Scientist: This site mixes the charged side chains of Arg56, Arg89, Arg94 and Glu106 with the greasy rings of Phe38 and Phe104. How does an antibody cover the greasy parts without leaving polar groups buried and unpaired? The target is a catechol 2,3-dioxygenase-like lactoylglutathione lyase family enzyme from Chitinibacteraceae.

Target sequence: MTWTFDHVSLNASGQQEIARFFGDVLGWQPGYRPDFGFDGQWLYNGEQAAVHLLARPGTTPHVTFAHLAFRTDEAAEAVIERVRDSGYRWQAGRHPDKPAAQIFVELPGGVVLELEAPLTTPTGSPNEPTK

Starting antibody Fv: VH: QVQLVQSGAEVKKPGASVKVSCKASGYTYTDYYMHWVRQAPGQGLEWMGTIYYYDGKTNYAQKFQGRVSMTRDTSTSTVYMELSSLRYEDTAVYYCARREGLRGVPPTPSSNQVMEYWGQGTLVTVSS VL: QSVLTQPASVSGSPGQSITISCTGTSSDIGKYGYVSWYQQHPGKAPKLMIYEDFFQGSGVSSRFSGSKSGNTASLTISGLQAEDEADYYCFSLLSKKSGVFGGGTKLTVL

This is the structural model for those sequences.
Amino acid sequence: MTWTFDHVSLNASGQQEIARFFGDVLGWQPGYRPDFGFDGQWLYNGEQAAVHLLARPGTTPHVTFAHLAFRTDEAAEAVIERVRDSGYRWQAGRHPDKPAAQIFVELPGGVVLELEAPLTTPTGSPNEPTK
Amino acid sequence: QVQLVQSGAEVKKPGASVKVSCKASGYTYTDYYMHWVRQAPGQGLEWMGTIYYYDGKTNYAQKFQGRVSMTRDTSTSTVYMELSSLRYEDTAVYYCARREGLRGVPPTPSSNQVMEYWGQGTLVTVSS
Amino acid sequence: QSVLTQPASVSGSPGQSITISCTGTSSDIGKYGYVSWYQQHPGKAPKLMIYEDFFQGSGVSSRFSGSKSGNTASLTISGLQAEDEADYYCFSLLSKKSGVFGGGTKLTVL
């Protein structure tokens, strides 16, 4: 099984000023972002959306870490099974644009990972979360 | 593990108001939606509305707009639902419910609808 | 008003599979309408069984599965057991700000 680093997510209020920093200093500009049903911006290093800003209420600039994200071509059902067996708190969600699951896992100390994996059974049920 | 403990049963007269509390304990992450759902005797579940705990913004079912108020007290990790101008048909068990939520994962519309943990229910009886 | 329609009752024998449907309009189940399913035994609070159409809730047996096709969501219970006898409700958003339960289905295990 092969995992690729996908992005870092950051919580941001006053996010336009924060996005401007990434644009001015790193050259990373806003670009395409799927409709997740909440506000945010994806900041692109070339073709890679390396930083995901998750909009928070308020106009004062403030940034906190949200989560790291990795991606695999392994079936989501197999990933969920191993995540369930870990005993860590977790939840799954559907990706808005493609047949994939976004699997969130909380590590001891509160760091959250996002694991993106393809769903192989678009009309069937993936394995359930375990606590 | 989140636990939701609601206030005790109440008997109210028609025209009165009732305020039900729901206190979260255990894992008390603040970036979640709390839903209120009621069930009249022998009837199904009825969604009343939701409050986003972080900022206190609310969305109410149209049926209850103007009679329901949901608030939270961040100092006590408590959410309140107040229903005014009570009628006999408001006799029901009132539940609070939420998703457990994970730090650093924003609630999406699809995620915020999930009612994973439920309070024990509060019976409100409207009687003369 | 949009309503999620469920059969009033279904029945099955131990070991069989049964399916409970939840049918709405495209505004009920379509764009914003990921579906969750709740089991309720008499006198108890509801329990989450399925969320986002097909992910199983915590501690929920793999016998419970969810699916969605067009404007109909389905809960399937395989290997039916006596303890599965309960009321089942679907829930979906009507919009980003509003949701609704189906009318409920009483499952009887004969």

Colleague: All the structures and binding outcomes here are computed predictions, not measurements. Antibody residues carry HC or LC for heavy or light chain, numbered sequentially along each, and unprefixed residues belong to the target. Each trial is compared with the current lead, initially the starting design.

Scientist: What is the verdict on HC L102I, in CDR-H3?

Colleague: Predicted neutral, so the lead stays. Like leucine, isoleucine rests against Arg89, Trp90, Gln91 and Phe104, and it also reaches Val112. Rearranging the branches of a greasy side chain seems to matter little here.

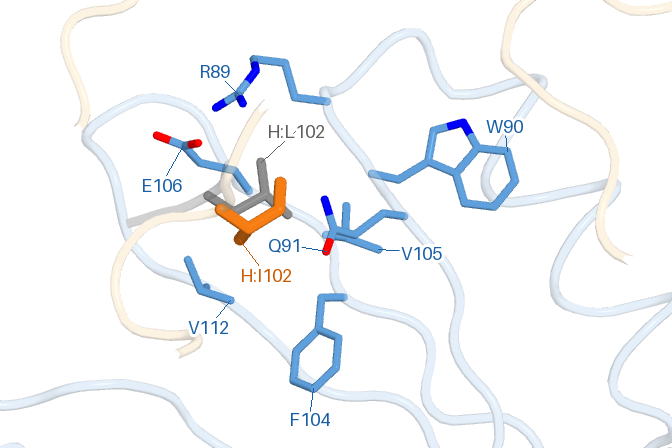
HC L102I near Arg89, Trp90, Gln91 and Phe104, with the old side chain gray, the new one orange and target residues blue. Only one of the repeated predictions is pictured each time, with dashes for its possible hydrogen bonds; the description keeps to bonds found in a majority of the models.

Scientist: What would you expect from LC Y51M, in the framework?

Colleague: Much weaker predicted binding. LC Tyr51 lies against Ala92 and hydrogen-bonds to its backbone. Methionine has neither ring nor hydroxyl, which may explain the drop, but this variant cannot be placed reliably on the target, so its contacts are unknown.

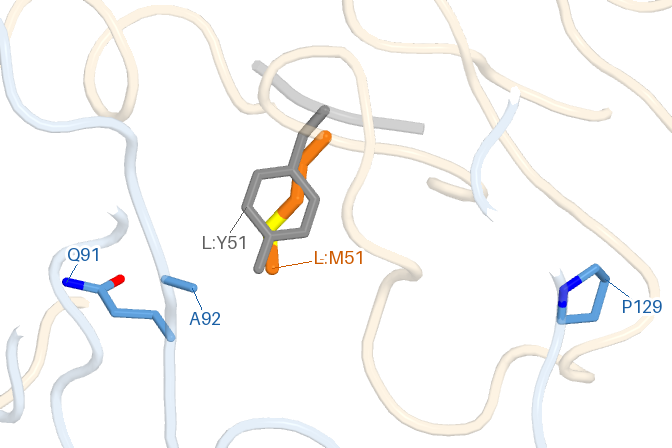
LC Y51M beside Gln91 and Ala92.

Scientist: Does LC F55W, in CDR-L2, weaken binding?

Colleague: Yes, it is predicted to. LC Phe55 nestles among Ile80, Ala92, Gly93, Arg94 and Ala101. Tryptophan keeps Ile80 and Ala101 and finds Leu119, but leaves the strand from Ala92 to Arg94 as the antibody shifts. The larger ring probably fits this hollow poorly.

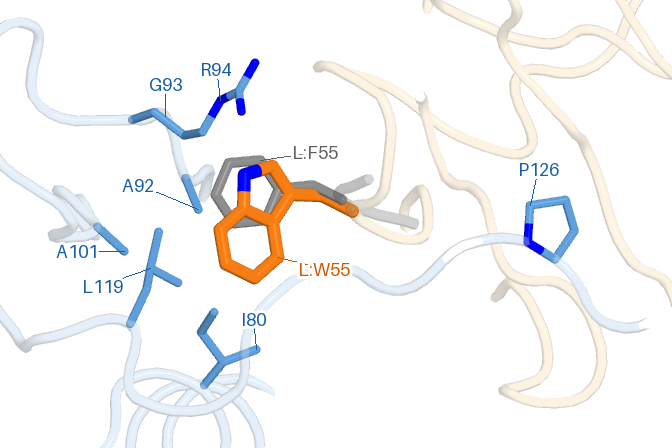
LC F55W with Ile80, Ala92, Ala101 and Leu119.

Scientist: And the verdict on LC Y51W?

Colleague: Detrimental in the prediction. Tryptophan still covers Ala92 and adds Trp90, but the backbone hydrogen bond disappears. The binding position also moves, and LC Phe55 comes away from Ala92 and Gly93. With the methionine result, this suggests the site suits tyrosine's particular shape and hydroxyl.

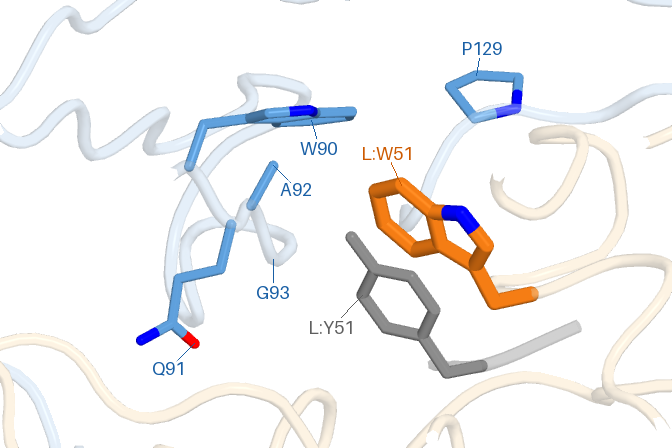
LC Y51W with Trp90 and Ala92.

Scientist: What should we expect of HC Y27I, in CDR-H1?

Colleague: Roughly unchanged predicted binding, so it is not kept. HC Tyr27 leans on Arg89 and hydrogen-bonds to it and to Glu106, whereas isoleucine only grazes Arg89. Nearby HC Tyr29 takes over those interactions, which probably offsets the loss.

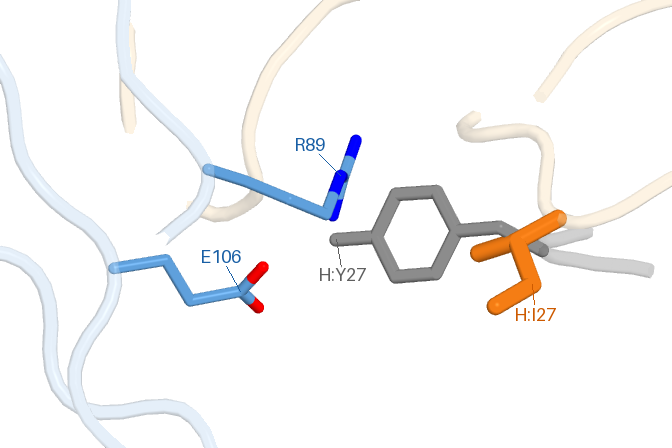
HC Y27I near Arg89 and Glu106.

Scientist: Does LC D53I, in CDR-L2, weaken binding?

Colleague: The prediction says it does. LC Asp53 forms a salt bridge with Arg94, while isoleucine finds no lasting partner. LC Lys68 no longer sits near the like-charged Arg94, but any relief apparently fails to repay the lost charge pair.

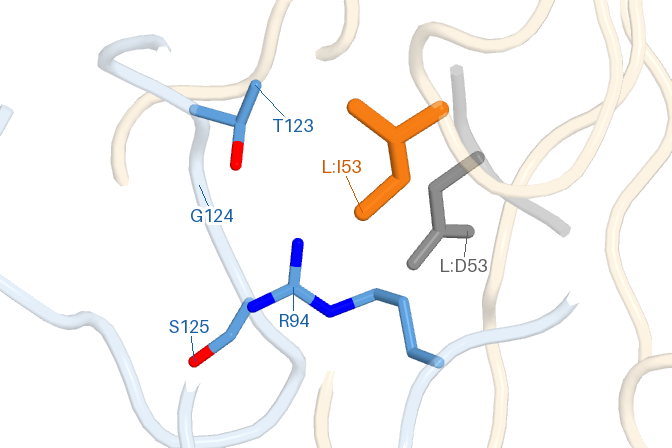
LC D53I near Arg94.

Scientist: How do you judge LC F55I?

Colleague: Detrimental, as modelled. Isoleucine touches Trp90 and Ala92 but gives up phenylalanine's contacts with Ile80, Gly93, Arg94 and Ala101. Since larger and smaller hydrophobic residues both fare worse, shape seems to count here as well as greasiness.

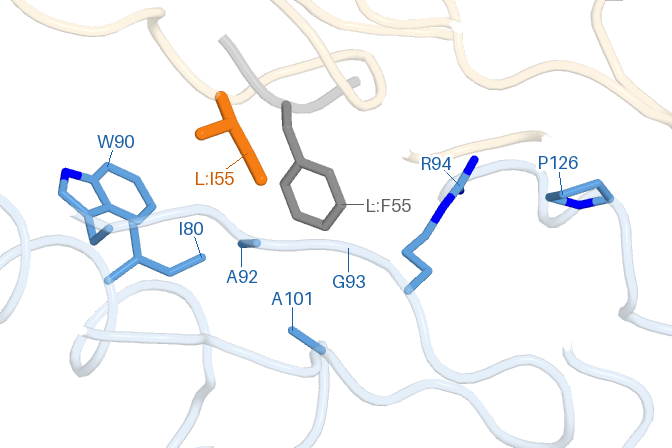
LC F55I with Ile80, Trp90, Ala92 and Ala101.

Scientist: What would you expect if HC L102N were applied?

Colleague: Much stronger predicted binding, and it becomes the current lead. Asparagine trades leucine's packing from Arg89 to Gln91 and on Phe104 for a hydrogen bond to Glu106. The antibody resettles, and the HC Arg103 backbone bonds to Asn11 and Arg56, although this brings like charges together and HC Gly101 loses its bond to Arg89. Isoleucine made little difference here, so the gain plausibly comes from a polar partner for Glu106 together with the reseated loop.

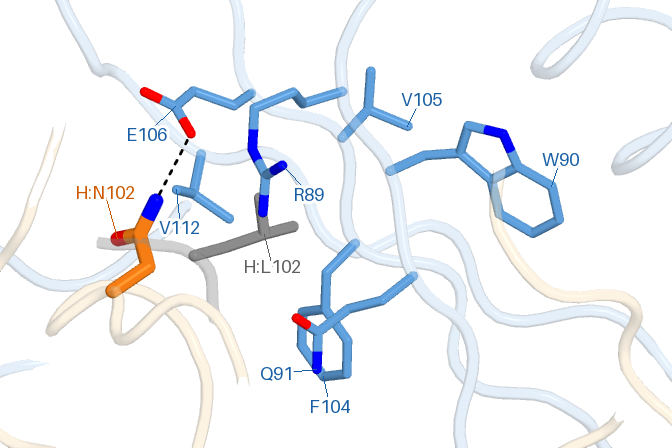
HC L102N with Arg89, Phe104, Glu106 and Val112.

Scientist: Does HC P107E, in CDR-H3, weaken binding?

Colleague: Yes, sharply, according to the prediction. In the current lead, HC Pro107 sits against Phe38 and Arg56. Glutamate hardly reaches either and forms no salt bridge with the arginine. Proline's ring probably supplies both a nonpolar surface and a constraint on the loop.

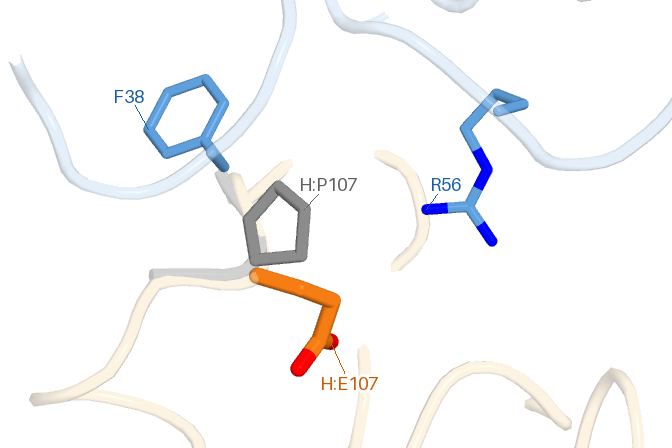
HC P107E beside Phe38 and Arg56.

Scientist: Your verdict on LC E52M, in CDR-L2?

Colleague: Predicted to be strongly detrimental. LC Glu52 touches Gly93 and hydrogen-bonds to the Arg94 backbone. Methionine lies against both residues but loses that bond, and elsewhere HC Ser111 lets go of Gln91. Extra packing seems a poor replacement for pairing a backbone polar group.

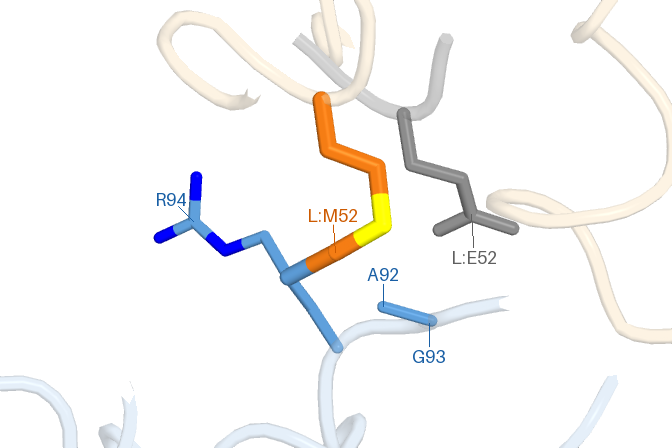
LC E52M beside Gly93 and Arg94.

Scientist: What do you expect from HC Y117V, at the end of CDR-H3?

Colleague: Weaker binding, likely. HC Tyr117 hydrogen-bonds to Arg89, while the short, nonpolar valine makes no consistent target contact. HC Arg99 and HC Ser111 also lose touch with Gln91, so the cost may extend beyond the missing hydroxyl.

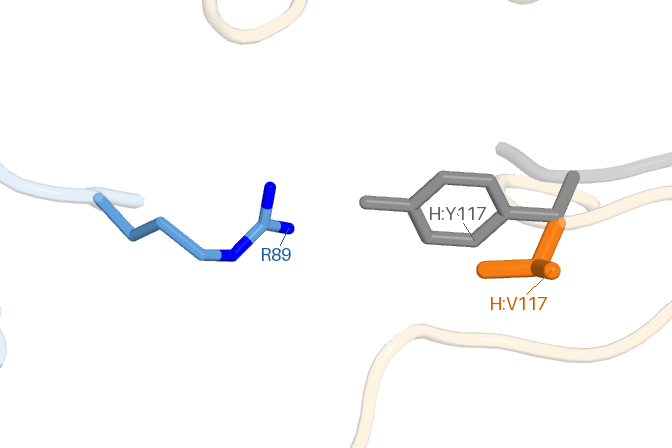
HC Y117V near Arg89.

Scientist: Does LC Q56R, in CDR-L2, weaken binding?

Colleague: No, it is predicted to strengthen it, and this substitution joins the lead. Glutamine hydrogen-bonds to Arg84 on a target helix. Arginine instead forms a salt bridge with Glu81 on the same helix, which apparently outweighs having the positive Arg84 nearby.

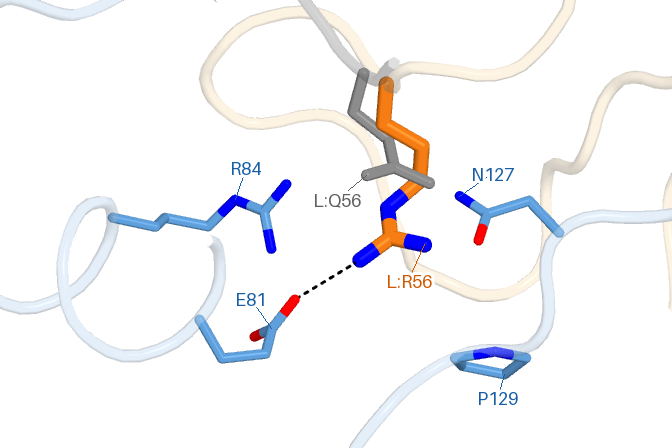
LC Q56R with Glu81 and Arg84.

Scientist: What is the verdict on HC E100W, in CDR-H3?

Colleague: Predicted beneficial, and it is carried forward too. Glutamate rests against Arg89 and forms a salt bridge with it. Tryptophan gives up that charge pair but spreads across Arg89, Trp90, Gln91 and Glu106, and hydrogen-bonds to Gln91. A broad ring with its own hydrogen-bond donor seems to suit this strand surface, much of which HC Leu102 originally covered.

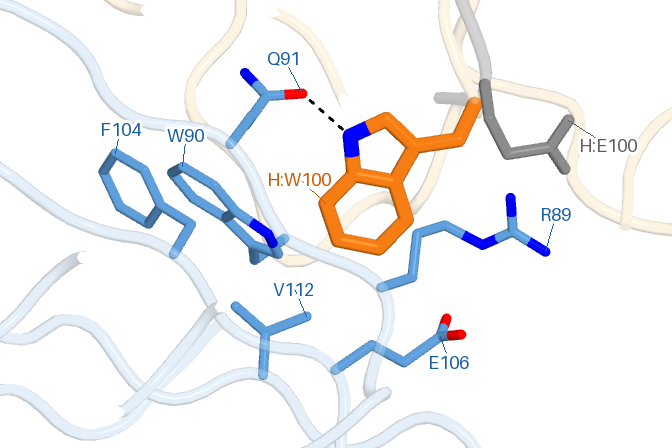
HC E100W with Arg89, Trp90, Gln91 and Glu106.

Scientist: What would you expect of HC P107A?

Colleague: Weaker binding, probably. Where proline meets Phe38 and Arg56, alanine just brushes Phe38. The drop occurs without any added charge, so both substitutions here point to the value of the proline ring itself.

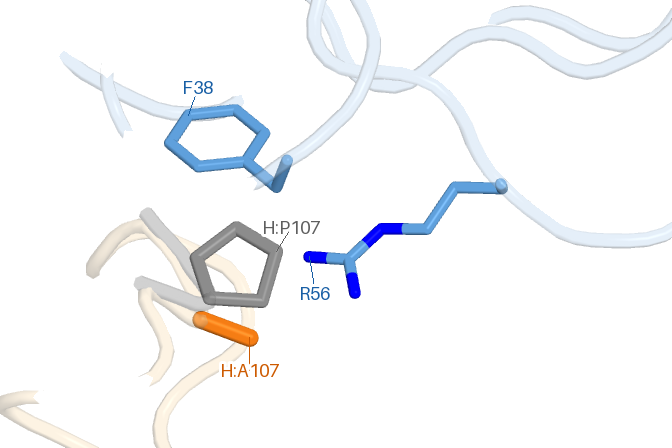
HC P107A beside Phe38 and Arg56.

Scientist: Does HC S111L, in CDR-H3, weaken binding?

Colleague: In the prediction, yes. Serine hydrogen-bonds to Gln91, whereas leucine can only press against it. HC Trp100 also loses its bond to Gln91, and HC Pro107 leaves Arg56. The target's amide appears to prefer polar partners to extra bulk at this position.

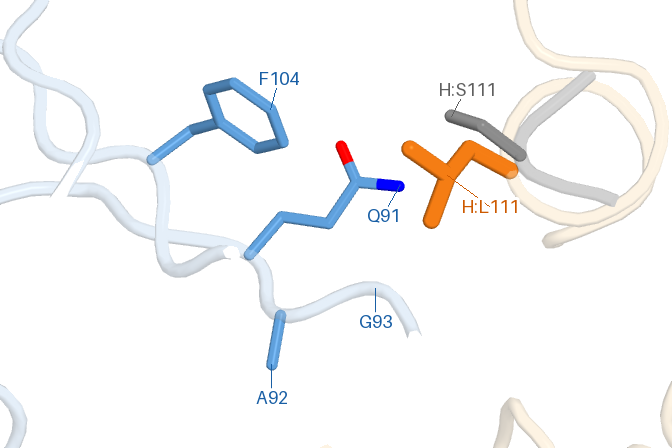
HC S111L with Gln91 and Phe104.

Scientist: And your verdict on HC Y29W, in CDR-H1?

Colleague: Neutral, as computed, so the lead is unchanged. In the current lead, HC Tyr29 touches and hydrogen-bonds to Glu106. Tryptophan lies against Arg89 instead, and the exchange seems roughly even.

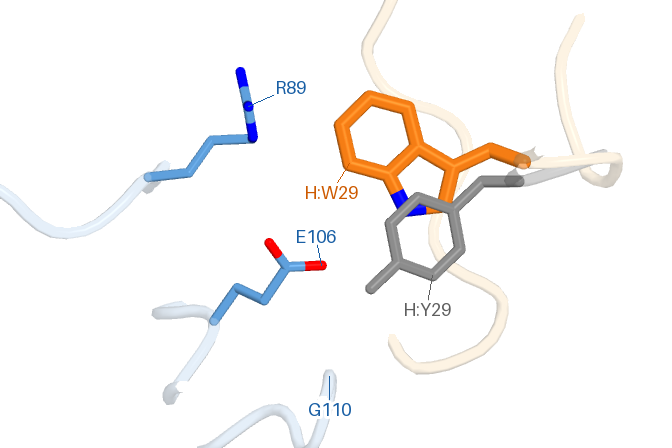
HC Y29W with Arg89 and Glu106.

Scientist: What would you expect from HC G104F, in CDR-H3?

Colleague: Far weaker predicted binding. Phenylalanine keeps glycine's backbone hydrogen bond to His67 and adds packing on Phe65, Ala66 and Val112. However, HC Trp100 loses its bond to Gln91, HC Asn102 loses one to the Gly110 backbone, and HC Pro107 leaves Arg56. Accommodating the ring probably disturbs the rest of the loop.

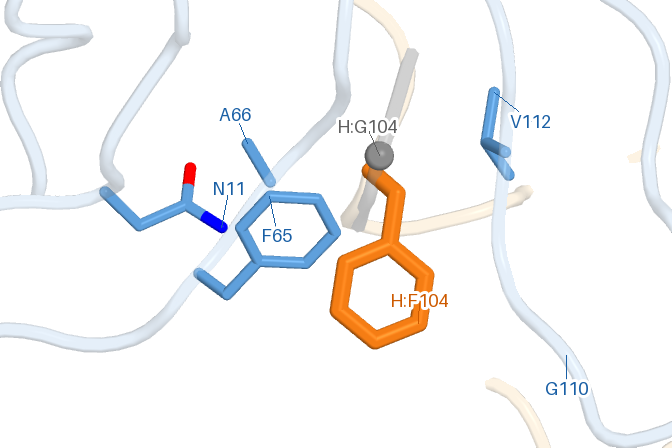
HC G104F with Phe65, Ala66 and Val112.

Scientist: Which design comes out best overall?

Colleague: The one combining HC L102N, LC Q56R and HC E100W. It is predicted to bind far better than the start, with a confidently modelled interface.

Final sequences: VH: QVQLVQSGAEVKKPGASVKVSCKASGYTYTDYYMHWVRQAPGQGLEWMGTIYYYDGKTNYAQKFQGRVSMTRDTSTSTVYMELSSLRYEDTAVYYCARRWGNRGVPPTPSSNQVMEYWGQGTLVTVSS VL: QSVLTQPASVSGSPGQSITISCTGTSSDIGKYGYVSWYQQHPGKAPKLMIYEDFFRGSGVSSRFSGSKSGNTASLTISGLQAEDEADYYCFSLLSKKSGVFGGGTKLTVL

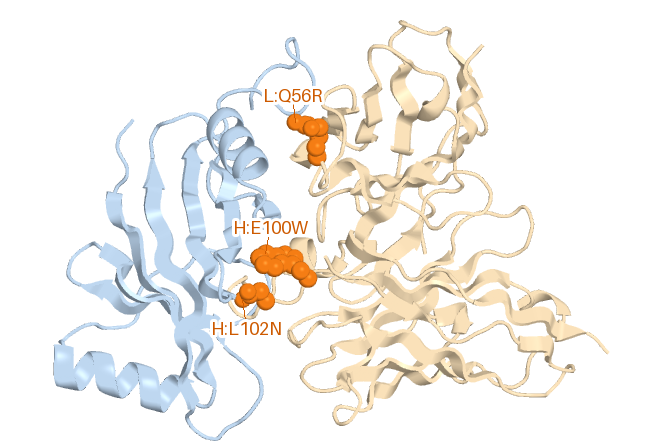
The whole final complex, with the target pale blue, the antibody pale orange and side chains that differ from the start as orange spheres.

Scientist: So what does this target want from a binder?

Colleague: In CDR-H3, the predictions favor a broad aromatic residue at HC 100 over Arg89 to Gln91, and a small polar amide at HC 102 facing Glu106. They favor glycine at HC 104, proline at HC 107 against Phe38, and hydroxyls at HC 111 and HC 117 for Gln91 and Arg89. HC 27 and HC 29 look more tolerant.

On the light chain, they favor tyrosine at LC 51 for the Ala92 backbone, acidic residues at LC 52 and LC 53 for the backbone and side chain of Arg94, phenylalanine at LC 55, and arginine at LC 56 for Glu81. They argue against resizing the light-chain rings, crowding the CDR-H3 glycine, or trading those polar anchors for nonpolar side chains, even when the replacement touches more of the target.